Nanobody variants modelled against a Clostridium ATP cone domain

The target was an ATP cone domain from Clostridium: MKEKRGRVHMRVVKRNGKFEDFQIQKLERSIKNSASDINIVFNNSDIKLLCNEIMKELSVACKDNDLTSSYEIVGVTLSVLKNNNFGKVINSYLGI

The starting nanobody, numbered sequentially rather than by an antibody scheme, was: QVQLQESGGGLVQPGGSLRLSCAASGFTFSTSGMSWVRQAPGEGREWVSDISPSGGSTFYADSVKGRFTIARDNVKNTLYLLMDSLKSDDTAVYYCARIDSLDGPGYKPKLHWGQGTQVTVSS

Structure prediction before any mutation:
């Protein structure tokens, strides 16, 4: 069966059509590093809420097959950061 | 050689409309996400909007939602930004950008930028 204890299983479609496991911990680290680059430190509650919201929105977009793309991950991440008043982190995350 | 050439900027009165275009070449346009980013005089760059490769998913900054529409034509390899109800705060250089998220570790995107087109909303 699909479930591992303590993890939500989702796959990412690469532009070459191949799949890899989505790892929310890698996205969390990327967001935290992007914030750190501009001297913003998330408290533990805020980063957890942001990541949970991202997972929720990705799960809705994926529906029946738990499949997303790197593009969808970027779009959802930008939306969640914007909606939670972390707009400055968006620029660092995009490298602008 | 990724190339992005914006056009369609200009001078417009508040409440007016403009349509920006971005001609893309040197990559497979239809499999790339695309973005608009703007920079007002003396300010940093601000994300405006993103669109999925197919055009089926679009995302907007709150400052432009309901007024701007991002669109793409995958036959002509062209990205668009339809801007309505323009305000003086929309005055900026608008950049087209290719999102290359497959190269970024931890799902962090890399952007390739165009040269920009000036939009001036006179007050």
């Amino acid at each position: 069966m699909k479930e591992k204890r303590g993890r939500v299983h989702m796959r990412v479609v690469k532009r070459n059509g191949k799949f890899e496991d989505f790892q929310i911990q890698k996205l969390e680290r990327s967001i935290k590093n992007s914030a750190s680059d501009i001297n913003i430190v998330f408290n533990n509650s805020d980063i957890k809420l942001l990541c949970n919201e991202i997972m929720k929105e990705l799960s809705v977009a994926c529906k029946d097959n738990d499949l997303t793309s790197s593009y969808e991950i970027v779009g959802v991440t930008l939306s969640v950061l914007k909606n939670n008043n972390f707009g400055k982190v968006i620029n660092s995350y995009l490298g602008i | 050689q990724v190339q992005l050439q914006e056009s369609g900027g200009g001078l417009v009165q508040p409440g007016g409309s403009l349509r920006l275009s971005c001609a893309a070449s040197g990559f497979t346009f239809s499999t790339s996400g695309m973005s608009w980013v703007r920079q007002a005089p003396g300010e940093g760059r601000e994300w405006v909007s993103d669109i999925s490769p197919s055009g089926g998913s679009t995302f907007y900054a709150d400052s432009v939602k309901g007024r701007f529409t991002i669109a793409r034509d995958n036959v002509k390899n062209t990205l668009y930004l339809l801007m309505d109800s323009l305000k003086s705060d929309d005055t900026a250089v608008y950049y087209c950008a290719r999102i290359d998220s497959l190269d970024g570790p931890g799902y962090k995107p890399k952007l390739h930028w165009g040269q920009g087109t000036q939009v001036t909303v006179s007050s």

All structures and binding outcomes described here were computed, not measured.

Design 1 carried Leu102→Gln in the nanobody's CDR3, where the leucine had rested against target Arg15. The variant was predicted to bind about as strongly as the starting sequence, which remained the parent. Gln102 only grazed target Ser70, suggesting that the leucine contact had contributed little.

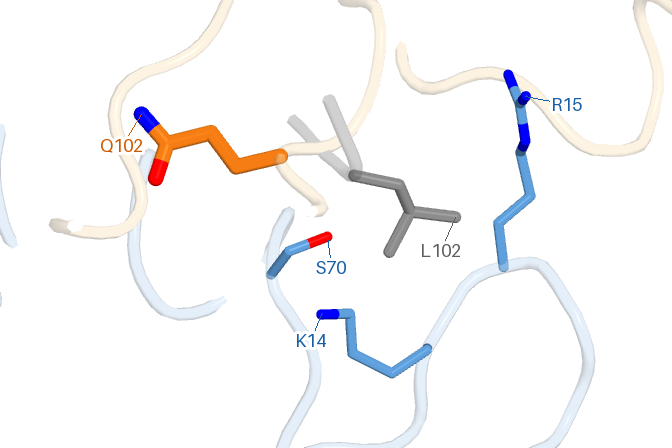
Leu102→Gln near target Lys14, Arg15 and Ser70, with the old side chain in gray, the new one in orange and target residues in blue. Only one of the repeated predictions is pictured each time, with dashes for its possible hydrogen bonds; some don't hold up in repeat predictions, and the text doesn't count them.

Design 2 carried Ser32→Tyr in CDR1, where the serine had no stable contact with the target. It was modelled as a better binder and became the parent. Tyr32 lay against target Arg15 and hydrogen-bonded to it, while binder Leu102 gained contact with target Ser70. An aromatic ring suits the flat guanidinium group of arginine, which may have outweighed the loss of the salt bridge from binder Asp100 to Arg15.

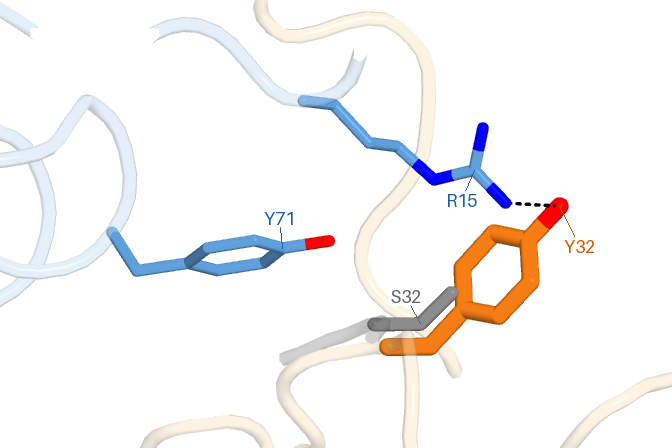
Ser32→Tyr with target Arg15 and Tyr71.

Design 3 introduced Gly33→Asn in CDR1, where the glycine backbone had hydrogen-bonded to target Tyr71. The predicted interaction suffered, and the parent was kept. Asn33 touched Tyr71 and bonded to its backbone, but binder Ile99 traded its packing on Tyr71 for target Val74. The added side chain may have crowded this spot.

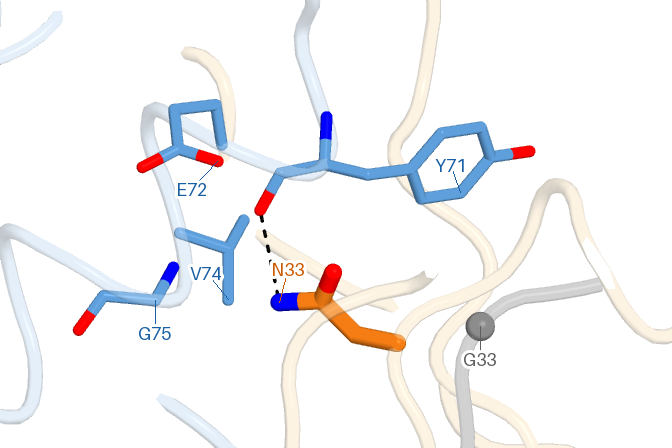
Gly33→Asn with target Tyr71, Glu72, Val74 and Gly75.

Design 4 placed Gly33→Ala at the same glycine beside target Tyr71. In the models it looked like a step backward and was dropped. Ala33 contacted Tyr71 while binder Ile99 again lost that contact, implying that even a methyl group disturbed the fit.

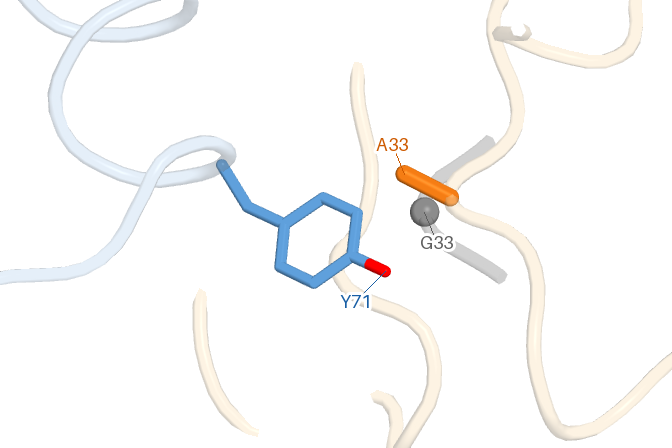
Gly33→Ala with target Tyr71.

Design 5 combined Ser101→Met/Gly104→Asp/Gly106→Tyr in CDR3. Of the old residues, only Gly106 had consistently engaged the target, through a backbone hydrogen bond to Ser30. Following these swaps, predicted binding was enhanced, and all three were carried forward. Met101 lay against target Ser70, Tyr71 and Val74, Tyr106 met target Lys26, and Asp104 found no lasting partner. Binder Thr31 also gained a hydrogen bond to target Arg15. The extra packing plausibly helped, although no single swap could be credited.

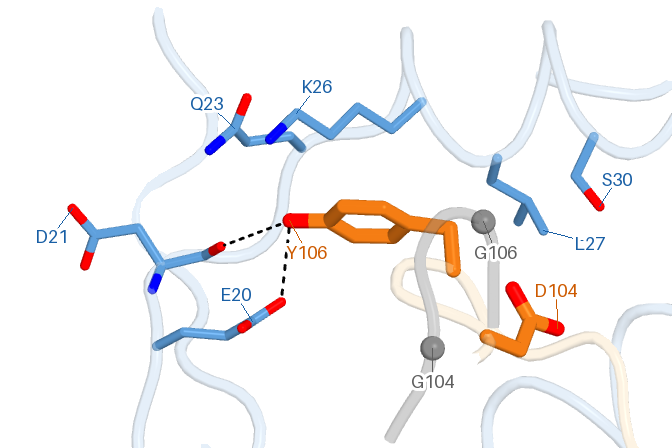
Gly106→Tyr and Gly104→Asp with target Gln23, Lys26, Leu27 and Ser30.

Design 6 carried Leu111→Gln in CDR3, replacing a side chain that had touched target Leu94. The variant was predicted to bind far less strongly than the parent and was discarded. No reliable pose emerged, so its contacts could not be assessed. A polar amide may have been a poor partner for the helical Leu94.

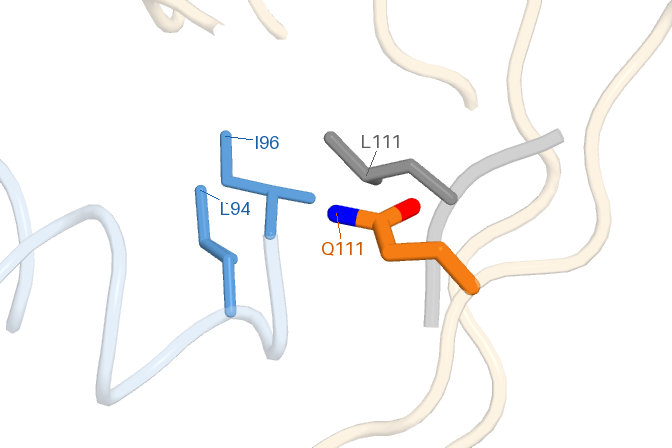
Leu111→Gln with target Leu94 and Ile96.

Design 7 combined Gly33→Met/Ile99→Tyr/Lys108→Gln across CDR1 and CDR3. Gly33 and Ile99 had made backbone hydrogen bonds to target Tyr71, Ile99 had also leaned on that residue, and Lys108 had contacted target Tyr93. The variant was computed to be a worse binder than the parent and was set aside. Met33 touched target Tyr71, Tyr99 reached target Tyr71, Val74 and Leu94, and Gln108 hydrogen-bonded to target Ser30 and the Tyr93 backbone. These contacts did not explain the decline, though it matched the earlier replacements of Gly33.

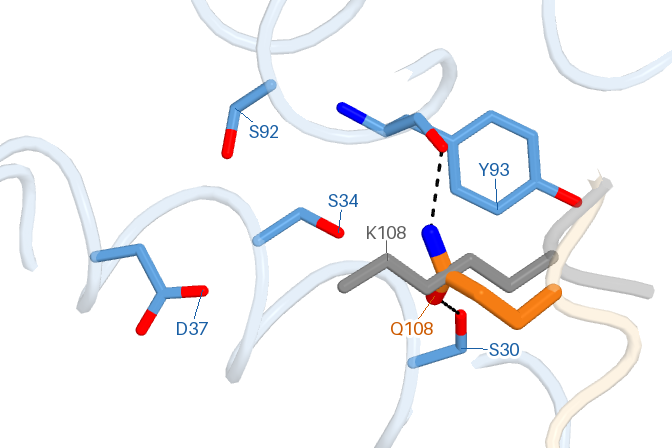
Lys108→Gln with target Ser30, Ser34, Ser92 and Tyr93.

Design 8 paired Pro53→Met/Leu111→Tyr. Pro53, in CDR2, had rested on target Tyr71, and Leu111 on target Leu94. The modelled interaction suffered greatly, and neither swap was retained. Both new side chains kept those partners, while binder Thr31 lost its bond to target Arg15. Added bulk or the loss of proline's rigidity might have been responsible, but the contacts did not account for so large a change.

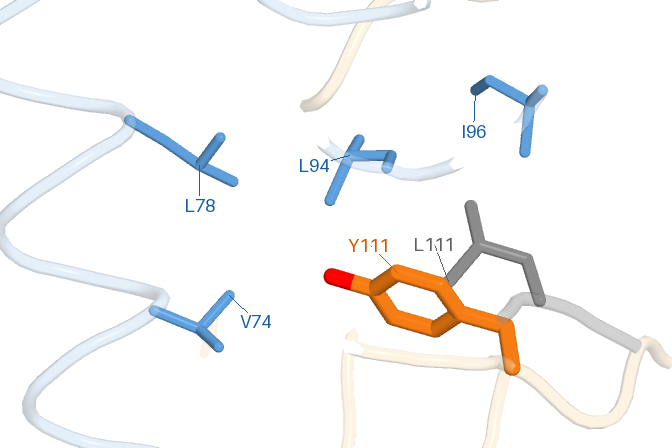
Leu111→Tyr with target Val74, Leu78, Leu94 and Ile96.

Design 9 carried Gly33→Met alone, at the glycine bonded to target Tyr71. The prediction pointed to a step backward, leaving the parent in place. Met33 settled against Tyr71, but binder Ile99 lost both its packing and its hydrogen bond there, and binder Ser57 lost a bond to target Glu72. Crowding was again the likely cause.

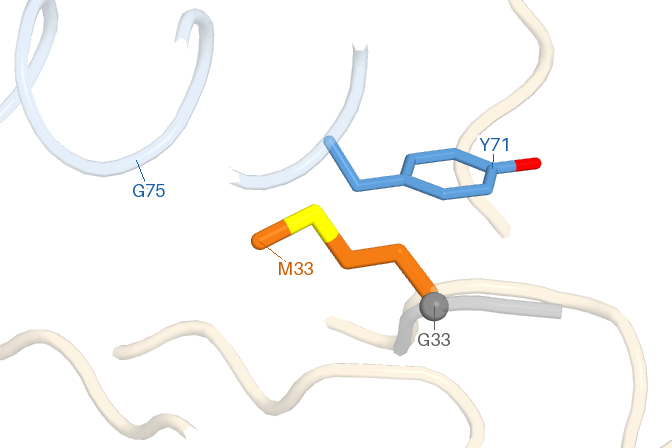
Gly33→Met with target Tyr71 and Gly75.

Design 10 introduced Gly33→Phe at the same contact with target Tyr71. Following this swap, predicted binding was sharply reduced, and the parent was kept. The nanobody could not be placed with confidence, consistent with a rigid ring being especially hard to accommodate there.

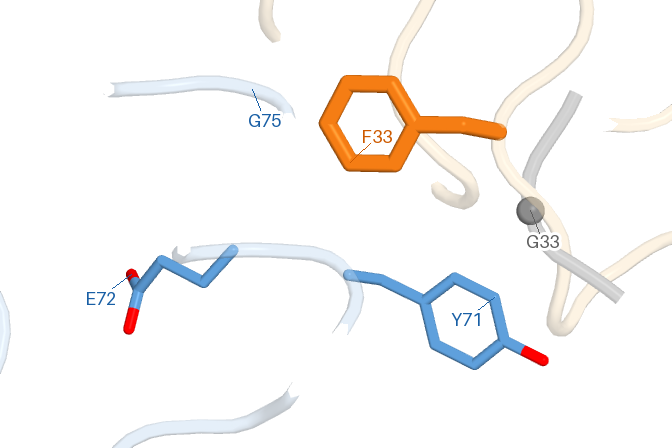
Gly33→Phe with target Tyr71, Glu72 and Gly75.

Design 11 carried Tyr106→Phe, removing the hydroxyl from the CDR3 ring that had lain against target Lys26. The variant was expected to bind about as strongly as the parent and was not adopted. Phe106 instead touched target Ser30 and made a backbone hydrogen bond to it, so the hydroxyl appeared dispensable.

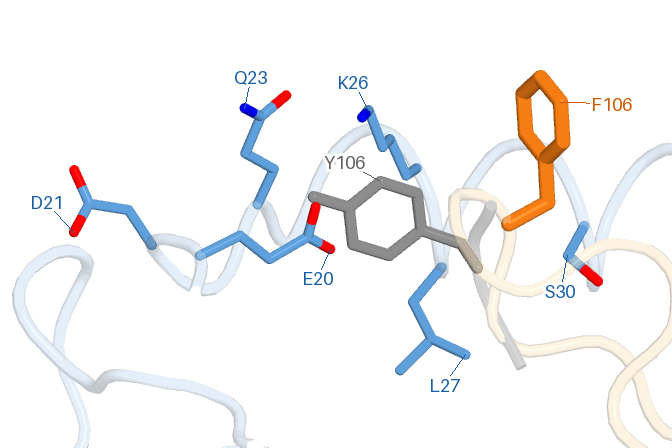
Tyr106→Phe with target Gln23, Lys26, Leu27 and Ser30.

Design 12 paired Phe59→Tyr/Tyr106→Ile. Phe59, in CDR2, had covered Glu72, Gly75 and Val76 on a target helix, and Tyr106 had contacted target Lys26. The variant was modelled as a far worse binder and was discarded. Tyr59 met target Gly75 and Ser79, while Ile106 only brushed target Phe22 and Ile73. Binder Thr31, Gly33 and Asp62 also lost contacts. Either the added hydroxyl or the missing ring could have unsettled the pose.

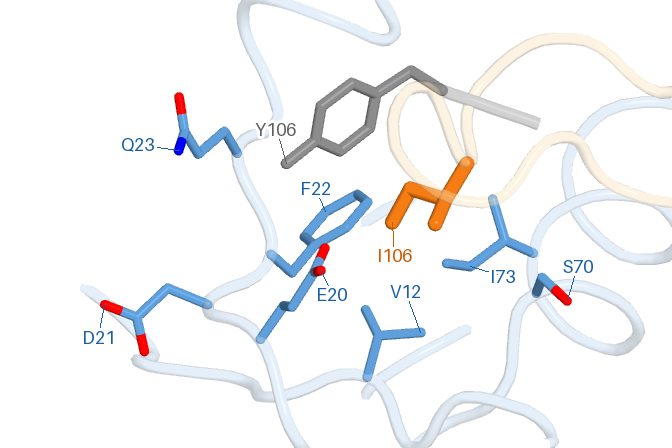
Tyr106→Ile with target Phe22, Gln23, Ser70 and Ile73.

Design 13 paired Met101→Gly/Leu102→Asp in CDR3. Met101 had contacted target Ser70, Tyr71 and Val74, whereas Leu102 had no consistent partner in this parent. The predicted interaction benefited, and the variant became the parent. Gly101 made no stable contact, but Asp102 nestled against target Lys14 and Arg15, hydrogen-bonding to Lys14 through its own backbone, to the Arg15 backbone and to target Ser70. Binder Gly33 and Ile99 lost their bonds to target Tyr71, and binder Lys108 exchanged packing on target Tyr93 for a bond to the target Ser92 backbone. Aspartate probably suited this basic, polar patch, and glycine may have let the loop reach it, but the two effects were not separated.

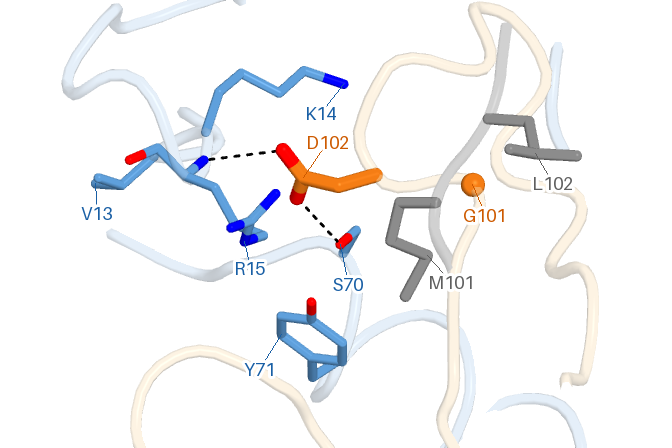
Leu102→Asp and Met101→Gly with target Lys14, Arg15, Ser70 and Tyr71, the old binder superimposed on the new pose.

Design 14 combined Phe59→Arg/Lys108→Tyr. Phe59 had sat on target Gly75 and Val76, and Lys108 had hydrogen-bonded to the backbones of target Ser92 and Tyr93. Computationally this looked like a large step backward, and it was dropped. No dependable pose was obtained. A charge on a nonpolar helix face or the loss of the lysine's amino group could each have contributed.

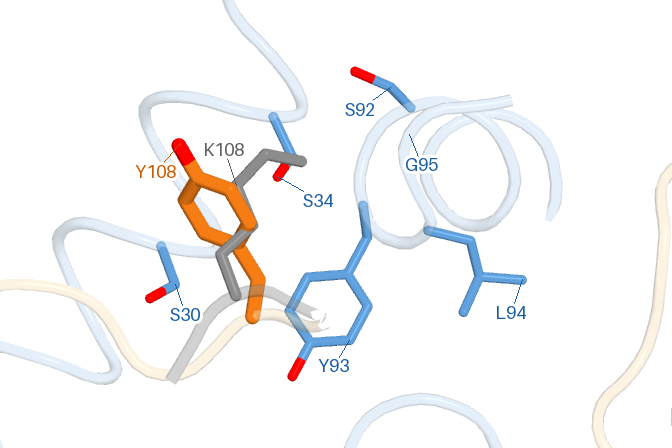
Lys108→Tyr with target Ser30, Ser92, Tyr93 and Leu94.

Design 15 carried Ser52→Leu in CDR2, where the serine had scarcely reached target Glu72. Following the swap, computed binding was enhanced, and this design became the parent. Leu52 packed against target Tyr71 and Glu72, although binder Ser57 lost its hydrogen bond to Glu72. The larger nonpolar side chain probably filled space beside the tyrosine ring.

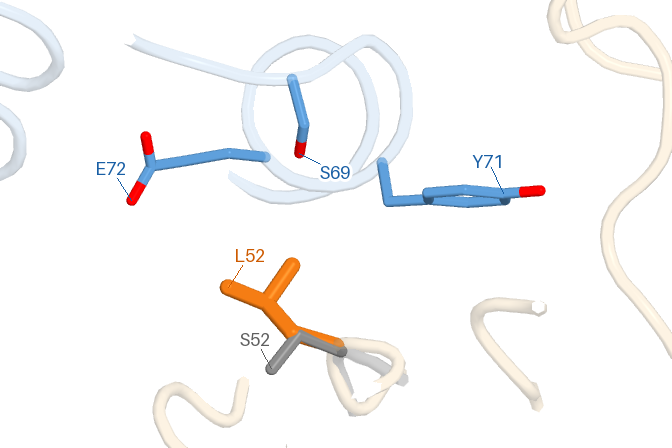
Ser52→Leu with target Ser69, Tyr71 and Glu72.

Design 16 combined Tyr32→Ser/Asp102→Leu/Leu111→Tyr. Tyr32 had held target Arg15, Asp102 had engaged target Lys14, Arg15 and Ser70, and Leu111 had lightly touched target Leu94 and Ile96. The variant was predicted to bind far less strongly and was not kept. Ser32 only grazed target Tyr71, and Leu102 rested on that residue with a backbone bond to target Ser70. Tyr111 contacted target Leu94 and Ile96 and bonded to the Leu94 backbone. Binder Asp103 picked up Arg15, but binder Trp47, Tyr107 and Lys108 lost contacts. Disruption of the network around Arg15 probably contributed, though Tyr111 may have shared the blame.

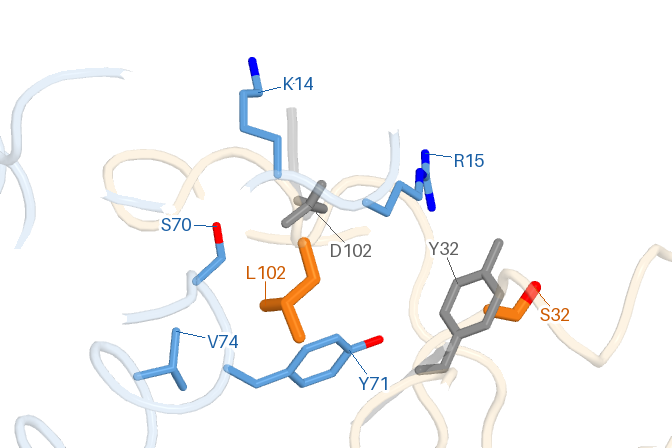
Asp102→Leu and Tyr32→Ser with target Lys14, Arg15, Ser70 and Tyr71.

Design 15 was the best overall, with a confidently modelled interface and far better predicted binding than the starting nanobody. It differed from the start by Ser32→Tyr/Ser52→Leu/Ser101→Gly/Leu102→Asp/Gly104→Asp/Gly106→Tyr.

Its sequence was: QVQLQESGGGLVQPGGSLRLSCAASGFTFSTYGMSWVRQAPGEGREWVSDILPSGGSTFYADSVKGRFTIARDNVKNTLYLLMDSLKSDDTAVYYCARIDGDDDPYYKPKLHWGQGTQVTVSS

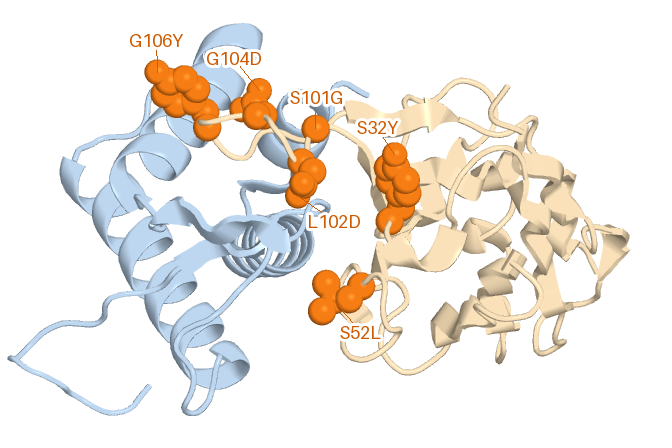
The whole complex, with the target in pale blue, the binder in pale orange and side chains that differ from the start as orange spheres.

The predictions favored a binder that met the target's Lys14 and Arg15 patch with an aromatic hydrogen-bonding residue at position 32 and an aspartate at 102, tested only alongside Gly101. Along the target helix spanning Tyr71 to Val76, they favored nonpolar packing from binder Leu52, accompanied by Pro53, Phe59 and Ile99, with no side chain at 33. Either tyrosine or phenylalanine served at binder position 106, near target Lys26 and Ser30. Binder Tyr107 and Pro109, with framework Val37, Arg45, Trp47 and Trp113, covered a largely hydrophobic target surface including Phe22, Leu27, Leu78, Leu94 and Ile96, although these binder positions were never varied.

The predictions argued most directly against replacing binder Gly33 or putting polar glutamine in place of Leu111. Tyrosine at 111, isoleucine at 106 and the replacements of Pro53, Phe59, Ile99 and Lys108 also appeared in poorer designs, but only in combination, so the case against each was less certain.